# Side-chain changes in a minibinder against a CdiI immunity protein

The target was the CdiI immunity protein domain-containing protein from Agarivorans sp. Toyoura001.

Target sequence: MSDKLLRYFMRTYFHQDWMEEFTSATDVVRDFALNESKDTVRGLISEINVLLASETISERYLIEIGGNYSPEVDGLSASEWLEAILAQVEKSEISQNQEQ

Starting minibinder: SEEEVARAIADGEQLLAEARAVAHSVSPEGRRELVPYRQQVRRLYYRLVAEDDPSEELLASLRRAMDELRAQVAAHQ

This is the structural model for those sequences.
């Protein structure tokens, strides 16, 4: 089971000073969807779907993944955060397609 | 090579730490100006760290992004 892109996303975008660049965790996801290739975004979606299906996701897992964001501060469980990522990526893709 | 990759990772880590310190010592406008350069290096750095067999193109891209960030850091001091 691969979590390479999730690690990349969390560590790169939720870096030490991410709140200086973004106003919310969902803004970070939007930025990822806008700045990364379609293959990278689709890869992350695939990884998250596999992780959600496995039902092995926990807060400790996200801590090990890394990044300077804890979903608890927004009242989210680890799985709810992953679902929020999927929802925001879908929303951003719809907006990009409409602006063509 | 593995040695070139290891050195780029070390140099990238050091540069990101230096750029962070400068960003926190300058005006809010200067900090904002540094954001895209720091972001570019950060993305390439973490991709290099994550790849088992990173391409020469990725390594070269990181080195170019680092040169750009260094120039911007110098311009803000």
């Amino acid at each position: 089971m691969s979590d390479k892109l999730l690690r990349y996303f969390m560590r790169t975008y939720f870096h030490q000073d991410w709140m200086e660049e973004f106003t919310s965790a969902t803004d970070v996801v939007r930025d990822f969807a806008l700045n990364e290739s379609k293959d990278t975004v689709r890869g992350l979606i695939s990884e998250i779907n596999v992780l959600l299906a496995s039902e092995t996701i926990s807060e400790r897992y996200l801590i090990e993944i890394g990044g300077n964001y804890s979903p608890e501060v927004d009242g989210l469980s680890a799985s709810e955060w992953l679902e929020a990522i999927l929802a925001q990526v879908e929303k951003s893709e719809i907006s990009q397609n409409q602006e063509q | 090579s593995e040695e070139e990759v290891a050195r780029a990772i070390a140099d990238g880590e050091q540069l990101l730490a230096e750029a962070r310190a400068v960003a926190h010592s300058v005006s809010p406008e200067g900090r904002r100006e540094l954001v895209p350069y720091r972001q570019q290096v950060r993305r390439l750095y973490y991709r290099l760290v994550a790849e088992d067999d990173p391409s020469e193109e990725l390594l070269a891209s990181l080195r170019r992004a680092m040169d750009e960030l260094r120039a911007q850091v110098a311009a803000h001091q």

All structures and binding changes described here came from computational prediction, and none was measured in an experiment.

## 1. A50M

The A50M variant outperformed the starting design in silico by a large margin. In the binder's second helix, A50 had only grazed the target's K4, whereas M50 packed against both K4 and Y8. The longer, flexible side chain probably helped by covering the aliphatic stem of the lysine and part of the tyrosine ring, which alanine was too short to do. A50M was carried forward.

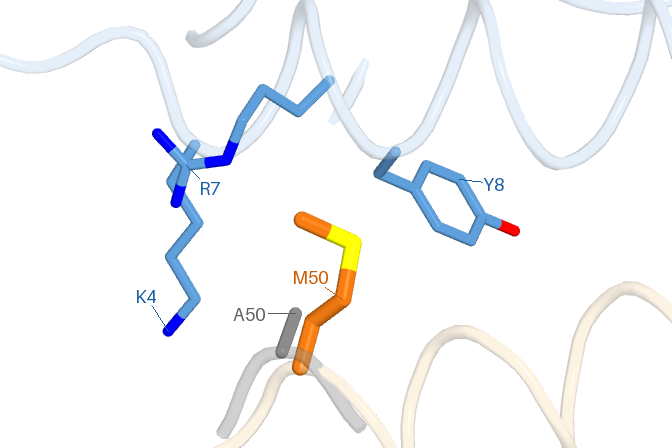
A50M is shown with the old side chain in gray, the new one in orange and target residues K4, R7 and Y8 in blue. The close-ups each come from a single predicted structure, whose polar contacts are dashed; only those that persist from model to model count as bonds in the text.

## 2. Y46S

With Y46S, the design scored about level with the best design so far. Y46, a turn earlier in the second helix, had rested against the target's Y8, R11 and T12. Serine still packed on Y8 and T12 and added a hydrogen bond to T12, but R11 was out of reach, and the binder's R43 also let go of T12. The aromatic ring appeared dispensable, perhaps because the new polar contact offset the lost packing. The change was not kept.

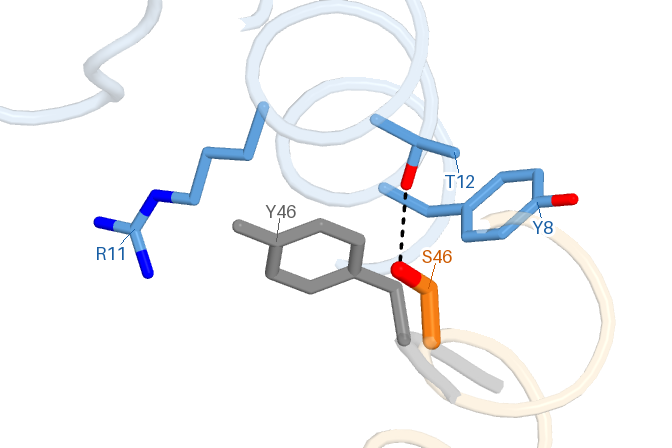
Y46S is shown beside target residues Y8, R11 and T12.

## 3. R42V and R43K

Combining R42V and R43K gave a variant that scored far below the best design so far. Both positions lay in the second helix. R42 had packed on the target's T12 and H15, hydrogen-bonded to H15 and formed a salt bridge with E21, while R43 had packed on the target's T12, Y13 and N35.

No reliable binding mode was predicted, so the new contacts could not be read. Valine lacks arginine's reach and charge, and lysine lacks its flat guanidinium group, but the damage could not be assigned to either change. Both were dropped.

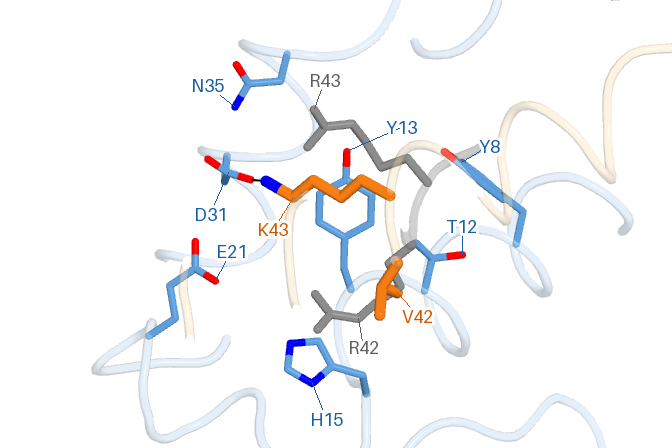
R42V and R43K are shown with target residues Y8, T12, Y13, H15, E21, D31 and N35.

## 4. R47P and M50E

The variant carrying R47P and M50E, both in the second helix, was roughly tied in silico with the best design so far. R47 had packed on the target's Y8, with a salt bridge to E36 and a hydrogen bond to T40; proline retained only the packing. At position 50, glutamate exchanged methionine's packing on K4 and Y8 for a salt bridge with the target's R11.

Elsewhere, binder R38 gained a salt bridge to target E21, Q39 lost its hydrogen bond to E21, R42 came off T12 and Y46 came off Y8. The new charge pairs may have balanced these losses, even though proline tends to strain a helix. Neither change was kept.

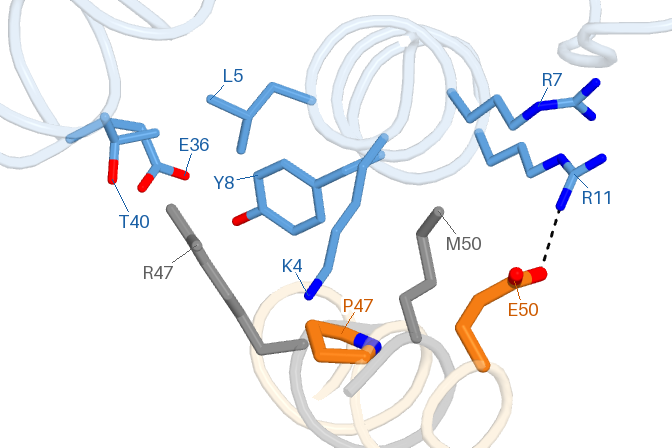
R47P and M50E are shown with target residues K4, L5, R7, Y8, R11, E36 and T40.

## 5. R42L

R42L underperformed the best design so far in silico. Leucine preserved the packing on the target's T12 and H15, but could supply neither the hydrogen bond to H15 nor the salt bridge to E21. A new hydrogen bond from binder H24 to target D17 did not make up the difference. This suggested that arginine's polar tip contributed something that packing alone could not, and R42 stayed.

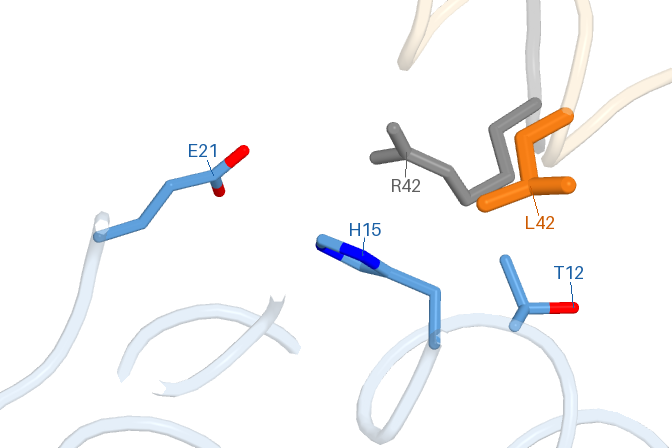
R42L is shown next to target residues T12, H15 and E21.

## 6. R42T and E51F

Together, R42T and E51F scored below the best design so far. The short threonine made only a glancing contact with the target's T12 and lost arginine's interactions with H15 and E21. In the loop after the second helix, E51 had hardly reached the target's K4, whereas F51 packed against K4, L5 and Y8. Binder M50 meanwhile moved from K4 to R11.

Given the R42L result, position 42 was a plausible source of the decline, although the effect of phenylalanine could not be separated out. Both changes were set aside.

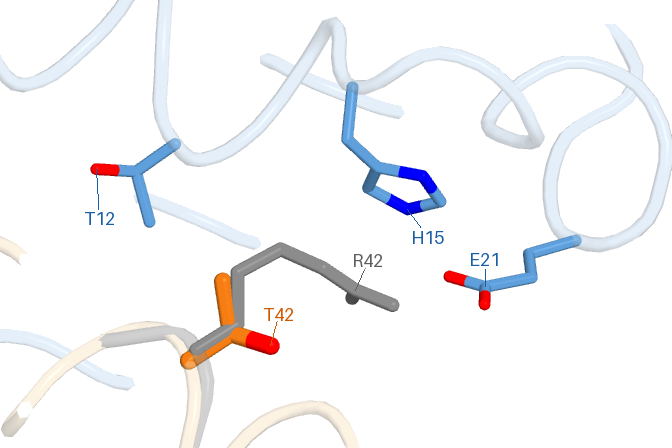
R42T is shown with target residues T12, H15 and E21.

## 7. R43L

Introducing R43L put the design far below the best design so far in the predictions. R43 had lain against the target's T12, Y13 and N35, and with leucine there the complex could not be modelled with confidence. Although those contacts were packing rather than salt bridges, a hydrophobic side chain did not suffice. Arginine's length and polar end may suit this partly polar surface near acidic residues. R43 was retained.

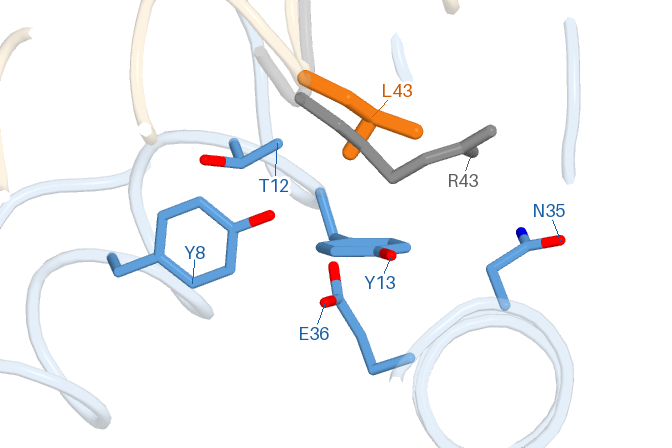
R43L is shown among target residues Y8, T12, Y13, N35 and E36.

## 8. Q39A and R42W

The pairing of Q39A with R42W underperformed the best design so far by a wide margin in silico. Q39, in the second helix, had packed on and hydrogen-bonded to the target's E21, which was also the salt-bridge partner of R42. Neither alanine nor tryptophan could offer that carboxylate a positive charge, and no dependable pose emerged. Weakened recognition of E21 was a possible cause, with each change's share unknown. The pair was discarded.

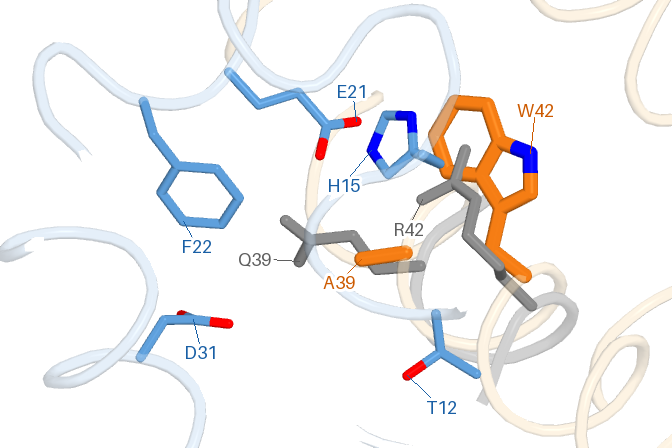
Q39A and R42W are shown with target residues T12, H15, E21, F22 and D31.

## 9. H24D and R42Y

A variant with H24D and R42Y scored well below the best design so far, a large drop. H24, in the first helix, had hydrogen-bonded to the target's E20, so aspartate would be expected to face a like charge. Tyrosine at position 42 removed the positive partner of target E21. The placement of the binder was too uncertain to confirm either explanation, and neither change was kept.

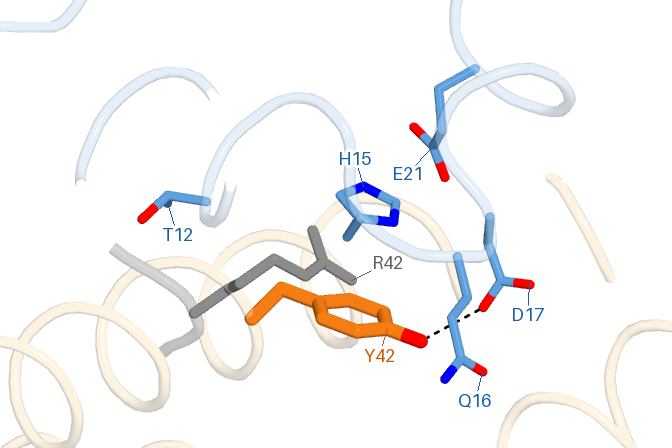
R42Y is shown with target residues T12, H15, Q16, D17 and E21.

## 10. R42W

On its own, R42W also fell far below the best design so far in silico, again without a trustworthy pose. The loss seen in variant 8 therefore did not require Q39A. A rigid, uncharged indole was presumably unable to follow arginine's path past the target's T12 and H15 to E21. The change was rejected.

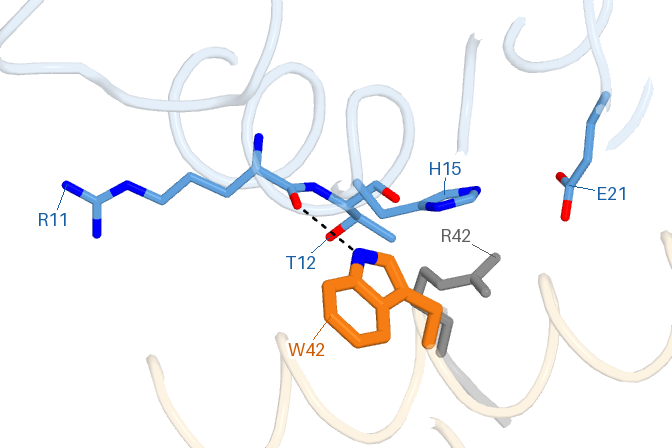
R42W is shown near target residues R11, T12, H15 and E21.

## 11. R42Y

R42Y alone underperformed the best design so far heavily in silico, and the prediction did not settle on a convincing complex. This change was thus enough to produce a large loss without H24D. Tyrosine can donate a hydrogen bond, but that evidently did not replace a flexible, charged side chain between the target's H15 and E21. Arginine remained in place.

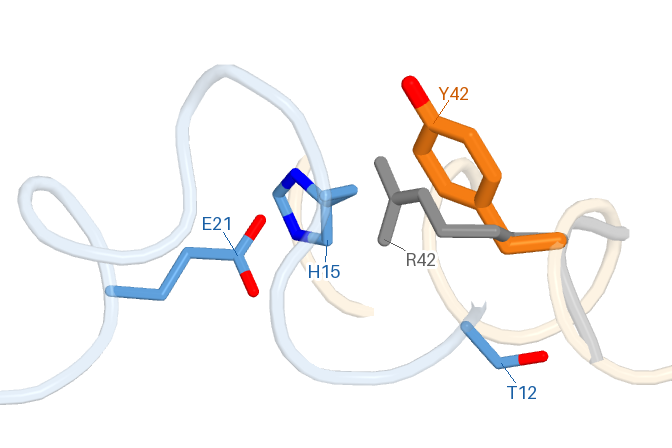
R42Y is shown beside target residues T12, H15 and E21.

## 12. R20M and R43K

With R20M and R43K, the variant scored far below the best design so far. R20, in the first helix, had packed on the target's Q16 and D17 and formed a salt bridge with D17, which neutral methionine could not do. Lysine might also have covered the target's T12, Y13 and N35 less well than R43 had. No clear binding mode was obtained, and because both variants containing R43K had another change, lysine's own effect remained unresolved. Both changes were dropped.

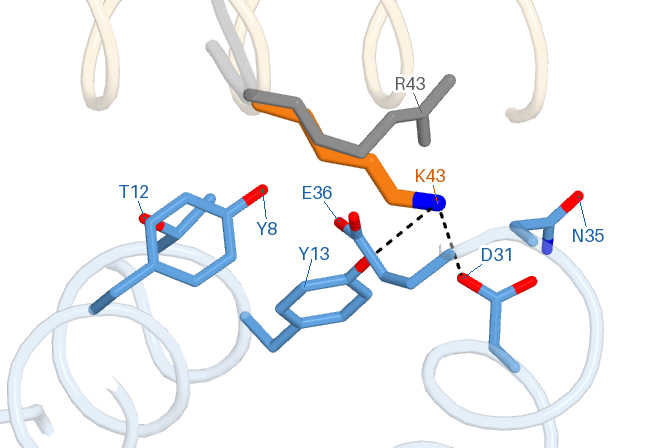
R43K is shown with target residues Y8, T12, Y13, D31, N35 and E36.

## 13. R42A

R42A scored far below the best design so far, and its docking was uncertain. Alanine removed nearly all of the side chain that had engaged the target's T12, H15 and E21. Since small and aromatic replacements had both fared badly, and leucine had limited the loss, the site seemed to need a suitable shape as well as a positive charge. The change was not kept.

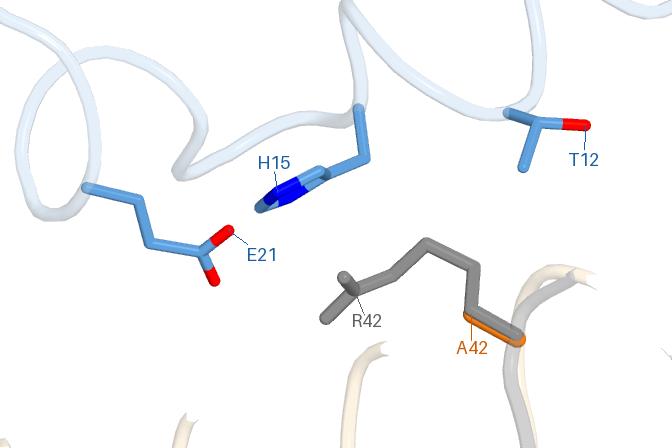
R42A is shown with the variant overlaid on the earlier design's pose, alongside target residues T12, H15 and E21.

## 14. Y46A and M50D

The variant combining Y46A and M50D outperformed the best design so far in silico. Alanine kept the packing on the target's Y8 but gave up tyrosine's contacts with R11 and T12. D50 made no persistent target contact, in place of methionine's packing on K4 and Y8.

Contacts shifted farther along the helix. Binder R38 gained a salt bridge to target E21, and Q39 traded its hydrogen bond to E21 for one to D31 while packing on F22. Binder R42 and R43 both lost their packing on T12. The edited residues' own contacts did not explain the gain; smaller side chains may have let the helix settle differently. Neither change could be credited alone, and both were carried forward.

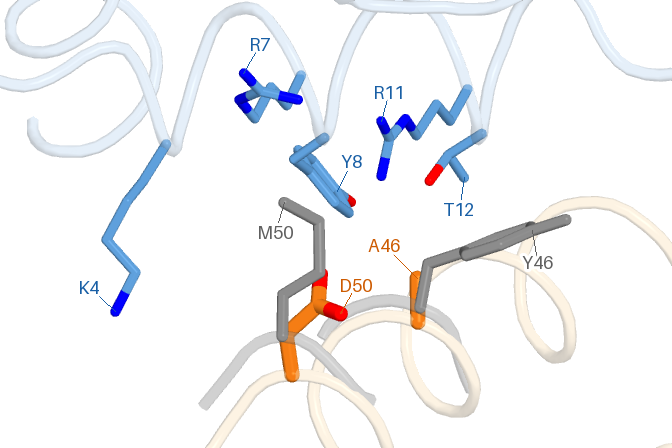
Y46A and M50D are shown with target residues K4, R7, Y8, R11 and T12.

## 15. H24Y

H24Y scored below the best design so far, which now contained A46 and D50. Histidine had both packed on and hydrogen-bonded to the target's E20, while tyrosine merely brushed D17 and E20. Binder R47 gained packing on target Y8, but that did not compensate. The longer side chain probably placed its donor poorly for E20, and H24 was retained.

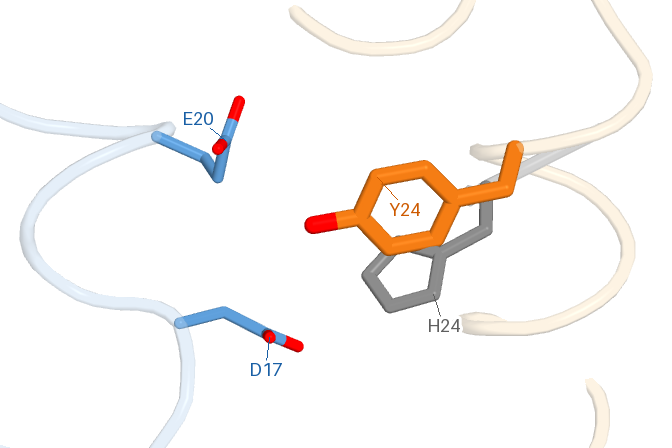
H24Y is shown next to target residues D17 and E20.

## 16. R20L and R38K

R20L with R38K underperformed the best design so far by a large margin in silico. L20 still packed on the target's D17, but lost the salt bridge to it, along with the hydrogen bond and packing with Q16. In the second helix, R38 had formed salt bridges with both D17 and E21, whereas lysine held only E21.

Binder R43 gained a salt bridge to target D31, but Q39 lost its hydrogen bond there and H24 no longer packed on E20. Leaving D17 without a charged partner was a likely cause of the drop, though the two changes could not be separated. Neither was kept.

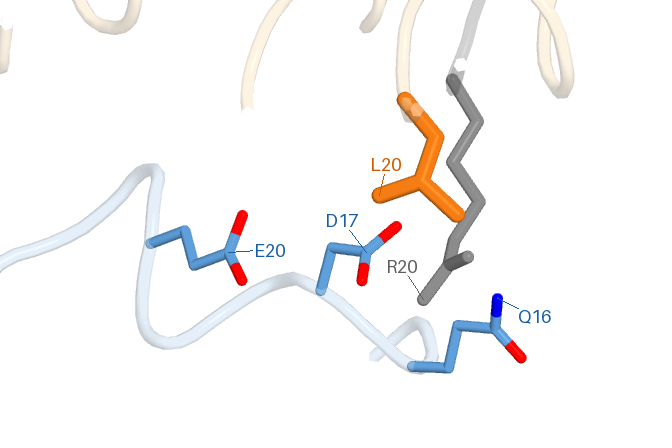
R20L is shown with target residues Q16, D17 and E20.

## The final design

Variant 14 was the best overall. It differed from the start by Y46A and A50D, scored far above it and had a confidently predicted interface.

Final sequence: SEEEVARAIADGEQLLAEARAVAHSVSPEGRRELVPYRQQVRRLYARLVDEDDPSEELLASLRRAMDELRAQVAAHQ

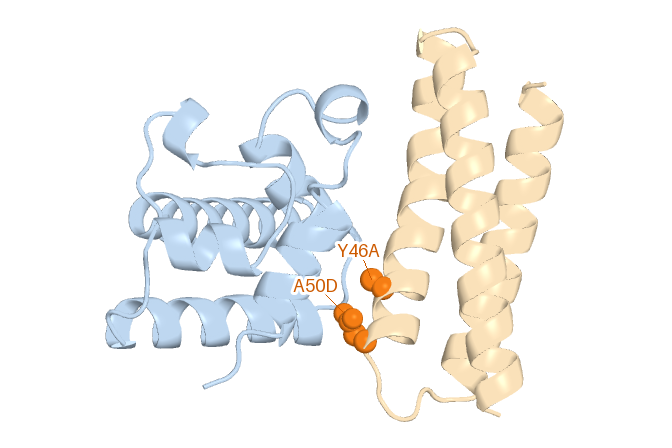
The final complex is shown with the target in pale blue, the binder in pale orange and the side chains that differ from the start as orange spheres.

## What the target wants from a binder

The predictions favored long, positively charged side chains facing the target's acidic surface. The clearest case was binder R42, which linked target H15 and E21; every variant that replaced it underperformed. R43, against target Y13 and N35, did not tolerate leucine. R20 and R38 paired with target D17, with R38 also reaching E21, although the evidence for them came only from combined changes. Histidine suited position 24 opposite target E20 better than tyrosine did. In the final model, binder V35 also packed on E21, and Q39 engaged F22 and D31.

The end of the second helix, near the target's K4, Y8 and R11, was more permissive. Position 46 needed no aromatic ring. At position 50, methionine improved on alanine, yet the best prediction came from aspartate together with A46, so more packing was not always better. The predictions favored varying this end while preserving the arginines and H24, and above all avoiding neutral replacements at positions 42 and 43.